# Side-chain substitutions in a nanobody against a Nocardia cupin protein

The starting design is a 114-residue nanobody aimed at a cupin domain-containing protein from Nocardia.

Target sequence, possibly one domain of the protein: MKENLMYLEPKQAKVIFPPDIFTGLGWIDFIYRGRELSQARLNTLLFSPGSRTAWHCIGLGQTLHVTEGSGLVVARDEFVIPVRTGDTVRISPGEEYWQGAMPDSFVSMLALWEGDEVVVGEHIPDAEYAAAVSVARRLPAG

Starting nanobody: QVQLVESGGGLVQVGGSLRLSCVVSGSISNLFWVGWYRQAPGKRREMVADIWGEWDDYYAGSVKGRFTISRDNAKKTSYLQMNNVKPEDTGVYYCRLEWFMPYWGQGTQVTVSS

Here is the predicted structure of the unmutated complex.
């Protein structure tokens, strides 16, 4: 039997955020993973209010595109980017960052990256998160 | 904390069968992307088989038709059934799970004797 040239993939159940990497409640929707010649990864991350990743670094960088809601992307040295629906953030190879939802909003992000080099650091304590939110609220989104 | 523990390795004769297990512990909902890799002495770690979601099973050409990967989400366990083993199948077999980042087990040795 020959494979079709294209086909509709069956739906997949969302996976709850692993607590080792995330603070708070959220869901991962696995959309695509590369195979053979591709190492691409494409996921949707749905963050509940106040939830966020730990510090992490992706060796080849990452693109985050906000599909719904309000959140923030934070790098070292208090570099804070508030984001909302339609915004795209490109994180350069080797940069350390975290992302999450604002305290009173969900945020949904498409996450695109390549390769297997992912390093995860510490969780973001509530006080550090609150400080980043305070900075984000003083800045325009995007 | 997510941990992966492989078991079931050991000595097996050429043409024989062996079943590897990988038990995953920690706060996880299922084994969405789980796989098996192996490393022979002096070689790079290579993918053997994986499951991605409900519908996407993949096998390296060298094991297709002889090995079968499976998963039991209720037990948080992945299995690798190795049939008709060959000397080339000798190596350390690693379980891998990925969500945001990959998690690896410590490995289990499989040795195929003539």
């Amino acid at each position: 039997m020959k494979e079709n040239l294209m086909y509709l993939e069956p739906k997949q159940a969302k996976v709850i955020f692993p607590p080792d990497i995330f603070t708070g409640l959220g869901w991962i929707d696995f959309i695509y993973r590369g195979r053979e010649l591709s190492q691409a990864r494409l996921n949707t991350l749905l963050f509940s209010p106040g939830s966020r990743t730990a510090w992490h670094c992706i060796g080849l960088g990452q693109t985050l595109h906000v599909t719904e809601g309000s959140g923030l992307v934070v790098a070292r040295d208090e570099f804070v980017i508030p984001v909302r629906t339609g915004d795209t953030v490109r994180i350069s190879p080797g940069e350390e960052y975290w992302q999450g939802a604002m305290p009173d909003s969900f945020v949904s992000m498409l996450a695109l990256w390549e390769g297997d080099e992912v390093v995860v650091g510490e969780h973001i304590p509530d006080a550090e998160y609150a400080a980043a939110v305070s900075v984000a609220r003083r800045l325009p989104a995007g | 904390q997510v941990q992966l523990v492989e078991s079931g390795g050991g000595l097996v004769q050429v043409g024989g069968s062996l079943r590897l297990s990988c038990v995953v512990s920690g706060s996880i909902s299922n084994l969405f992307w789980v796989g098996w890799y192996r490393q022979a002495p002096g070689k790079r770690r290579e993918m053997v088989a994986d499951i991605w979601g409900e519908w996407d099973d993949y096998y390296a050409g060298s094991v297709k038709g002889r090995f079968t990967i499976s998963r039991d989400n209720a037990k948080k366990t992945s299995y690798l059934q190795m049939n008709n083993v060959k000397p080339e199948d000798t190596g350390v077999y690693y379980c891998r799970l990925e969500w945001f980042m990959p998690y690896w087990g410590q490995g289990t040795q499989v040795t195929v004797s003539s």

Numbering is sequential along each chain, with no antibody scheme. All structures here are computer models, and the binding effects are predicted from them, not measured.

The binder's CDR2 faces a basic patch, where Asp50 pairs with target Arg33, and Asp56 with target Arg33 and Arg35. In CDR1, Phe32 lies against target Gln12, Val15 and Phe30. CDR3 sets Trp99, Phe100 and Met101 on a mostly hydrophobic surface, while its Glu98 pairs with target Arg41.

## Phe32His/Asp50Pro

For Phe32His/Asp50Pro, predicted binding is far lower. The mutant has no reliable pose, so its contacts are unknown. Histidine is more polar than phenylalanine, and proline cannot form a salt bridge to target Arg33 and may distort the binder's strand.

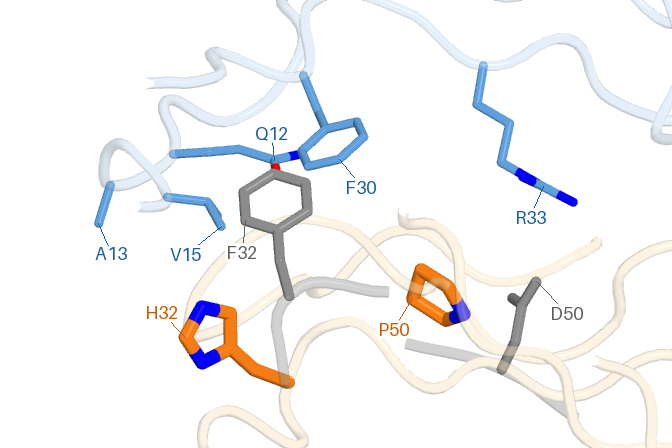
Phe32His/Asp50Pro near target Gln12, Val15, Phe30 and Arg33, with old side chains gray, new ones orange and target residues blue. Each close-up shows one of several predicted models, with close polar atoms joined by dashes; a bond that most other predictions lack is treated as absent in the text.

## Glu54Tyr/Tyr58Leu

Once Glu54Tyr/Tyr58Leu is introduced, the modelled interaction weakens. Tyr54 keeps the backbone hydrogen bond to target Gln12 and adds packing there and on Ala13. Leu58 still touches target Arg35 but, lacking a hydroxyl, drops the hydrogen bond to Glu36. Either substitution could be responsible.

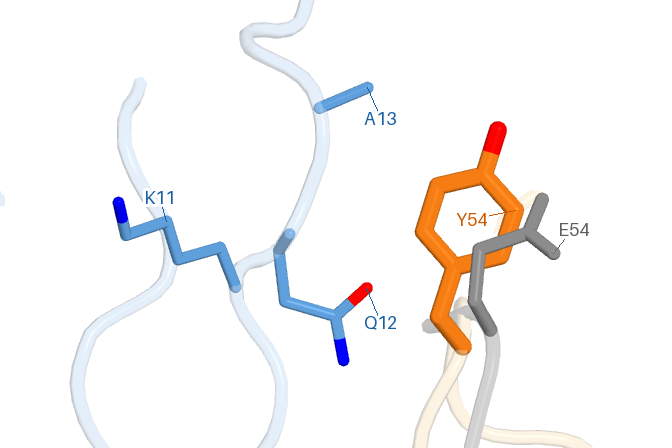
Glu54Tyr beside target Lys11, Gln12 and Ala13.

## Phe32Ser/Asp56Trp

Were the binder to take on Phe32Ser/Asp56Trp, the expected result would be a loss of binding. Little Ser32 only grazes the patch that phenylalanine covered. Trp56 rests on target Tyr7, Pro10 and Arg35, which may not make up for the aspartate's salt bridges.

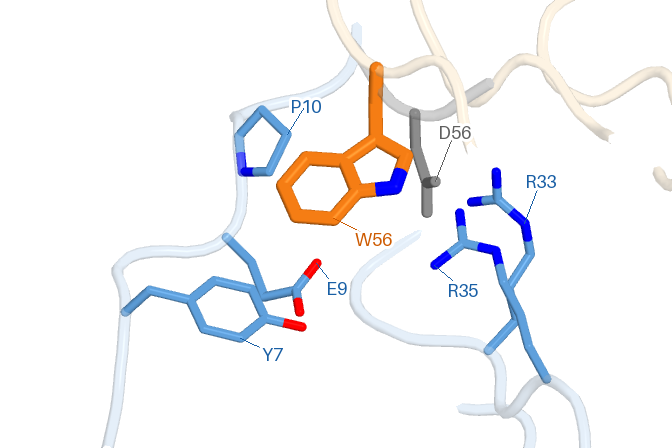
Asp56Trp among target Tyr7, Pro10, Arg33 and Arg35.

## Trp55Thr/Tyr58Ala

For Trp55Thr/Tyr58Ala, computed binding is about steady. Thr55 hardly reaches target Pro10, and Ala58 gives up most contact with target Arg35 and the hydrogen bond to Glu36. Both rings look dispensable, so losing that bond is a poor explanation for the earlier Tyr58Leu mutant. The starting design stays the running best.

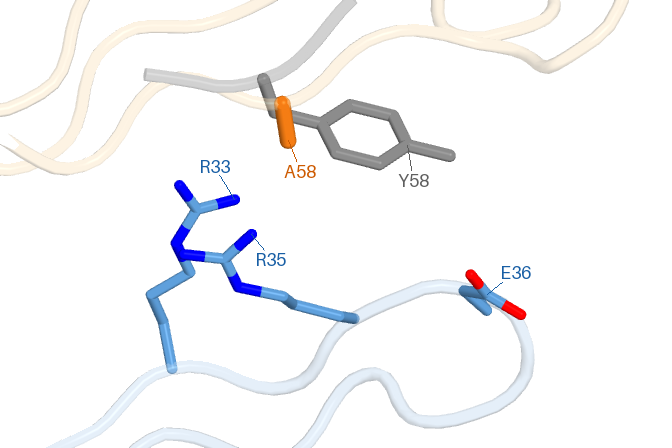
Tyr58Ala near target Arg33, Arg35 and Glu36.

## Phe32Val/Trp52Leu

With Phe32Val/Trp52Leu, the predicted interaction persists roughly unaltered. The pose shifts, leaving Val32 without stable contact. Where Trp52 spanned target Phe30 through Arg33, Leu52 touches Arg33 and Arg35 and bonds through its backbone to Gln12. New framework contacts with those arginines may compensate. Neither substitution is kept.

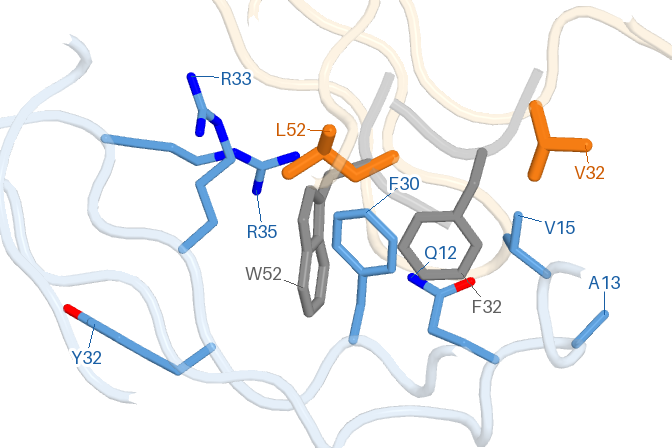
Trp52Leu and Phe32Val near target Gln12, Val15, Phe30, Arg33 and Arg35.

## Ile28Val/Ser29Asn

Taking on Ile28Val/Ser29Asn brings a predicted improvement in binding, and this mutant becomes the running best. Neither new CDR1 residue holds a steady contact, and Ser29 had only brushed target Val15 and Ile16. Elsewhere, binder Phe100 gains target Trp113 while binder Tyr103 leaves target Ile21. The contacts offer no clear explanation.

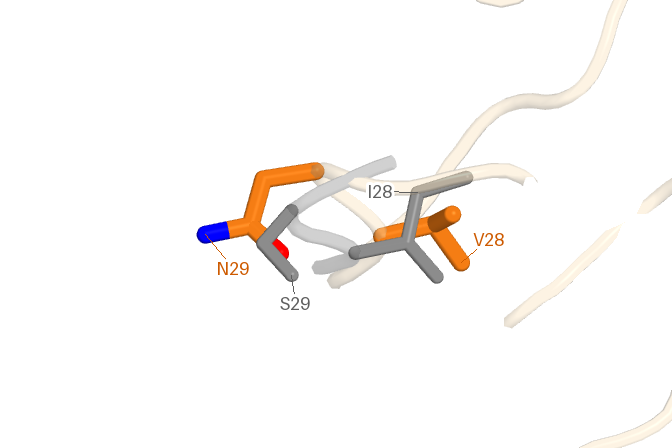
Ser29Asn and Ile28Val, with the old binder laid onto the new pose and no target residue close enough to draw.

## Asp56Arg/Arg96Leu

For Asp56Arg/Arg96Leu, predicted binding is lower. Arg56 touches target Pro10 but cannot pair with Arg33 and Arg35 as aspartate did. In CDR3, Leu96 escapes a like-charge approach to target Arg41 but forfeits the salt bridge to Asp116. Lost charge pairing is a plausible cause.

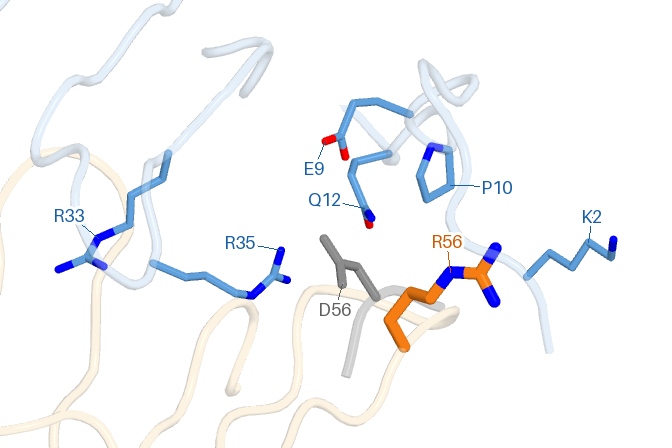
Asp56Arg near target Pro10, Arg33 and Arg35.

## Phe32Val/Met101Arg

Once Phe32Val/Met101Arg is introduced, the modelled interaction strengthens, giving a new running best. This time Val32 covers the same target residues as phenylalanine. Arg101 keeps methionine's contact with target Val118 but not Val120. Binder Asn29 and Trp99 gain hydrogen bonds to the target backbone at Lys14 and Ile16 respectively, so the benefit may come from how the loops settle.

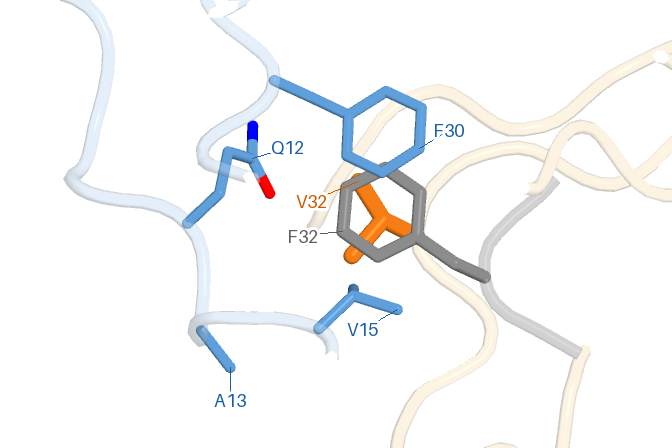
Phe32Val against target Gln12, Ala13, Val15 and Phe30.

## Pro102Lys/Tyr103Arg

Were the binder to take on Pro102Lys/Tyr103Arg, a large loss of binding would be expected. No dependable pose emerges. Pro102 had rested on target Asp116 and Tyr103 had hydrogen-bonded to target Asp20. Positive charges seem a natural match for those acids, but the proline and ring may be needed to shape CDR3.

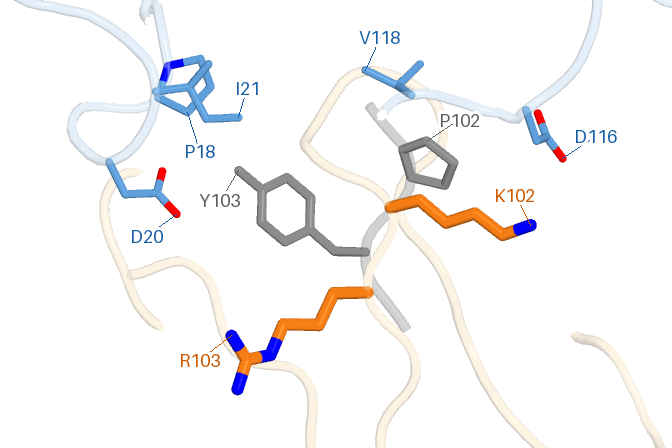
Pro102Lys/Tyr103Arg laid onto the earlier design's pose, near target Asp20, Ile21, Asp116 and Val118.

## Asp50Tyr/Gly53Val

For Asp50Tyr/Gly53Val, computed binding is much lower. Tyr50 trades the salt bridge to target Arg33 for a neutral hydrogen bond and packing. Val53 adds contact with target Pro10 and Gln12, though replacing a flexible glycine could strain CDR2.

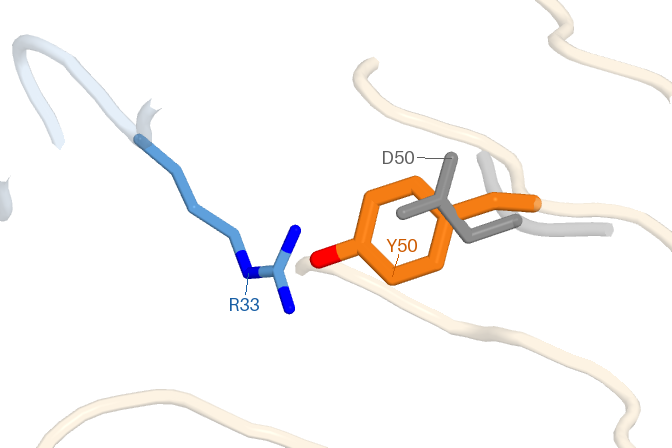
Asp50Tyr beside target Arg33.

## Trp52Asp/Arg101Met

With Trp52Asp/Arg101Met, the predicted interaction weakens. Asp52 forms salt bridges to target Arg33 and Arg35 but abandons the packing along Phe30 to Arg33, and binder Asp56 loses its bridge to Arg35. The restored Met101 touches target Ile21, Val118 and Val120. An extra acid may just compete for arginines already paired, although the reversion could also contribute.

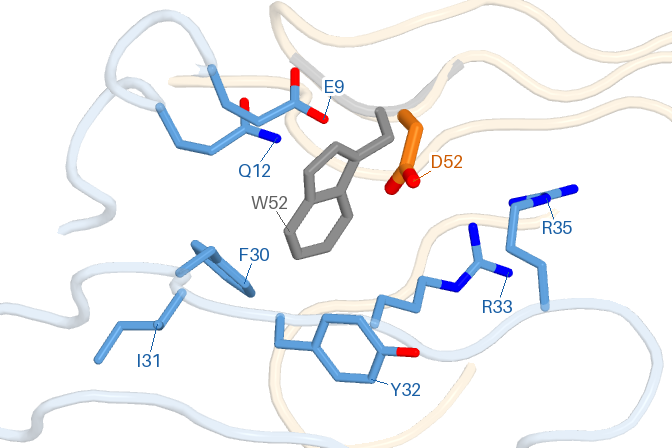
Trp52Asp near target Phe30, Tyr32, Arg33 and Arg35.

## Asn29Phe/Tyr58Asp

Adopting Asn29Phe/Tyr58Asp leads to a predicted loss of binding. Asn29 was hydrogen-bonded to the target backbone at Lys14 and Ile16, which a phenyl ring cannot do, and Phe29 only skims Val15. Asp58 replaces the hydrogen bond to target Glu36 with a close like charge. Both changes plausibly cost something.

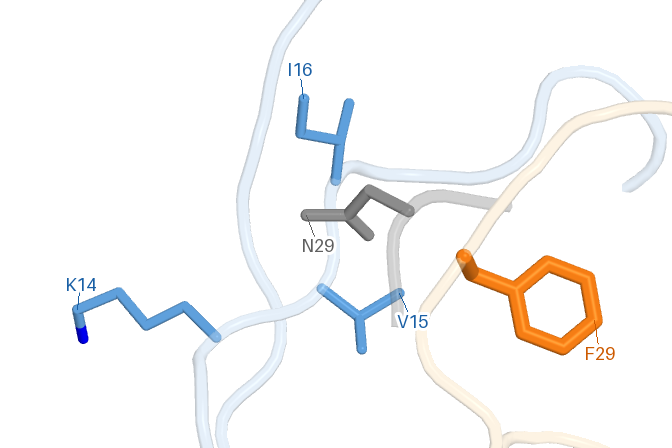
Asn29Phe beside target Lys14, Val15 and Ile16.

## Val32Trp/Asp50Gln

For Val32Trp/Asp50Gln, predicted binding is far lower. The pose moves, with Trp32 on target Ala13 instead of valine's patch and binder Asn29 losing its hydrogen bonds. Neutral Gln50 loses hold of target Arg33. Excess bulk and the missing charge are both suspects.

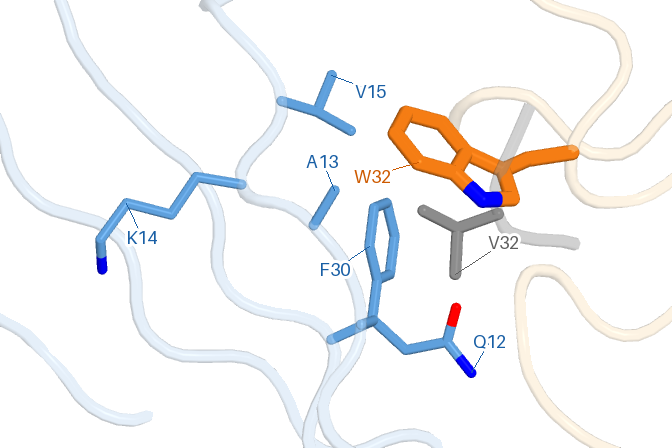
Val32Trp near target Gln12, Ala13, Val15 and Phe30.

## Ser27Thr/Val28Ala

Once Ser27Thr/Val28Ala is introduced, the modelled interaction stays about the same, and the running best stands. The old residues only brushed target Val15, Ile16 and Pro19, and the new ones make no lasting contact. Binder Asp56 takes over from Asp50 in pairing with target Arg33, suggesting that these bridges can rearrange.

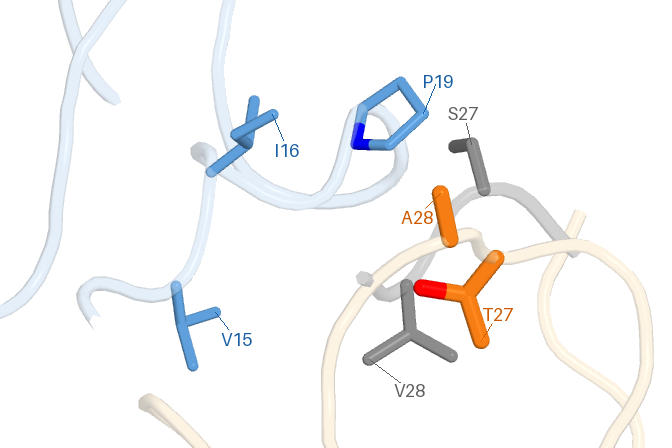
Ser27Thr and Val28Ala near target Val15, Ile16 and Pro19.

## Trp33Asp/Trp99Ile

Were the binder to take on Trp33Asp/Trp99Ile, the expected result would be better binding, so this is the new running best. Trp33 lay against target Arg33 and Arg41, whereas Asp33 forms a salt bridge to Arg33 and touches Phe30. Ile99 covers less than tryptophan but keeps target Val15 and Pro18, and binder Glu98 regains its bridge to target Arg41. Better charge matching is a likely reason, though neither substitution is tested alone.

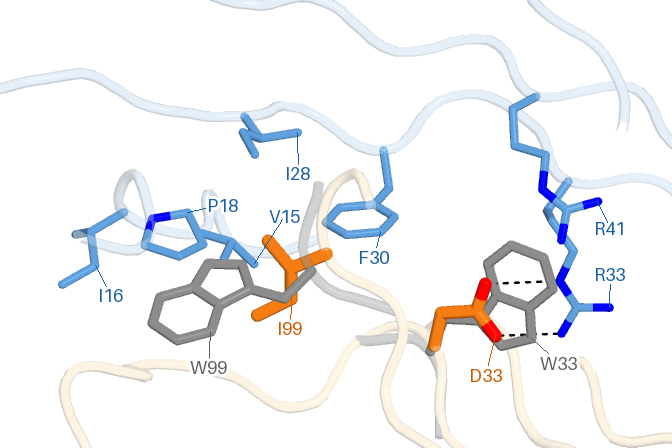
Trp99Ile and Trp33Asp near target Val15, Pro18, Phe30, Arg33 and Arg41.

## Asn29Asp/Ile99Glu

For Asn29Asp/Ile99Glu, computed binding is much lower. Asp29 keeps the hydrogen bond to the backbone of target Ile16 but loses that to Lys14, perhaps because it lacks asparagine's donor group. Glu99 still sits on target Val15 and Pro18, where a charge is probably costly to bury.

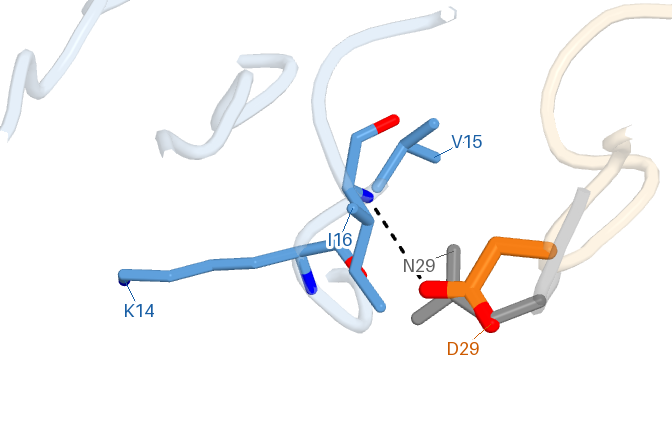
Asn29Asp beside target Lys14, Val15 and Ile16.

## Asp33Glu/Phe100Leu

With Asp33Glu/Phe100Leu, the predicted interaction weakens. The longer Glu33 bridges target Arg33 and Arg41 but leaves Phe30. Leu100 lies against target Phe22, Ile28 and Leu45 instead of Ile21, His56, Trp113 and Val118. These conservative swaps may spoil the fit despite the added salt bridge.

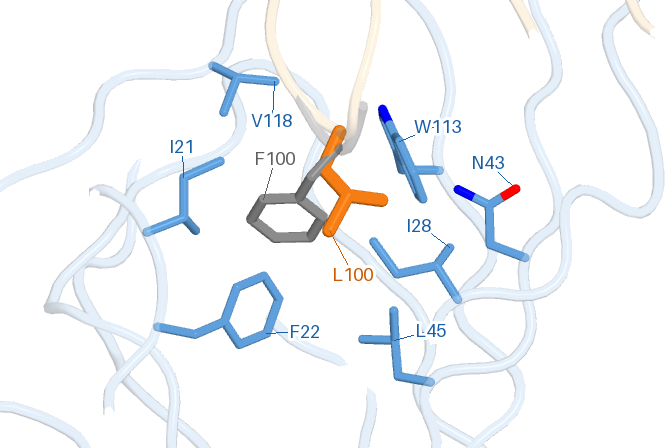
Phe100Leu among target Ile21, Phe22, Ile28, Leu45, Trp113 and Val118.

## Asp50Lys/Glu98Asp

Taking on Asp50Lys/Glu98Asp brings a large predicted loss of binding. Lys50 puts a positive charge beside target Arg33, where aspartate paired with both Arg33 and Arg35. Asp98 keeps the bridge to target Arg41 and adds Arg33, making the charge reversal the likelier cause.

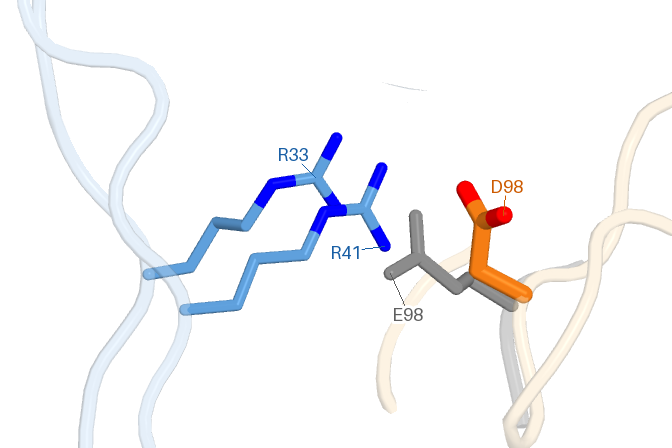
Glu98Asp near target Arg33 and Arg41.

## The resulting design

The overall best carries Ile28Val/Ser29Asn/Phe32Val/Trp33Asp/Trp99Ile/Met101Arg. Its interface is modelled with confidence, and it is predicted to bind far better than the start.

Final nanobody: QVQLVESGGGLVQVGGSLRLSCVVSGSVNNLVDVGWYRQAPGKRREMVADIWGEWDDYYAGSVKGRFTISRDNAKKTSYLQMNNVKPEDTGVYYCRLEIFRPYWGQGTQVTVSS

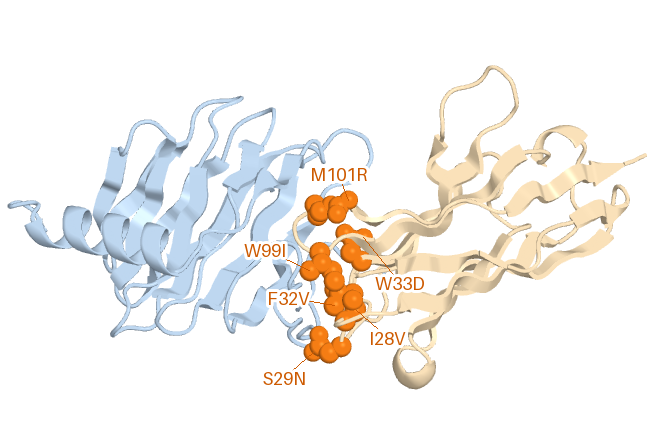
The final complex, with the target pale blue, the binder pale orange and side chains that differ from the start as orange spheres.

## What this target wants

Since substitutions always come in pairs, preferences at single positions are inferences. The predictions favor acids facing target Arg33, Arg35 and Arg41, supplied by binder Asp33, Asp50, Asp56 and Glu98. Every mutant replacing Asp50 fares far worse, and both replacing Asp56 fare worse.

Around those charges, the models favor compact hydrophobic side chains at binder positions 32 and 99, on target Phe30, Val15 and Pro18. They also favor Phe100 against target His56 and Trp113, a nonpolar residue at 52, and Asn29 for hydrogen bonds to the target backbone. Arg101 appears useful near target Val118. Binder positions 27, 28 and 55 look tolerant, and 58 accepts alanine.

The predictions argue against positive charges at binder positions 50 and 56, acids at 29, 52, 58 and 99, tryptophan at 32, and replacing Pro102 and Tyr103 with basic residues.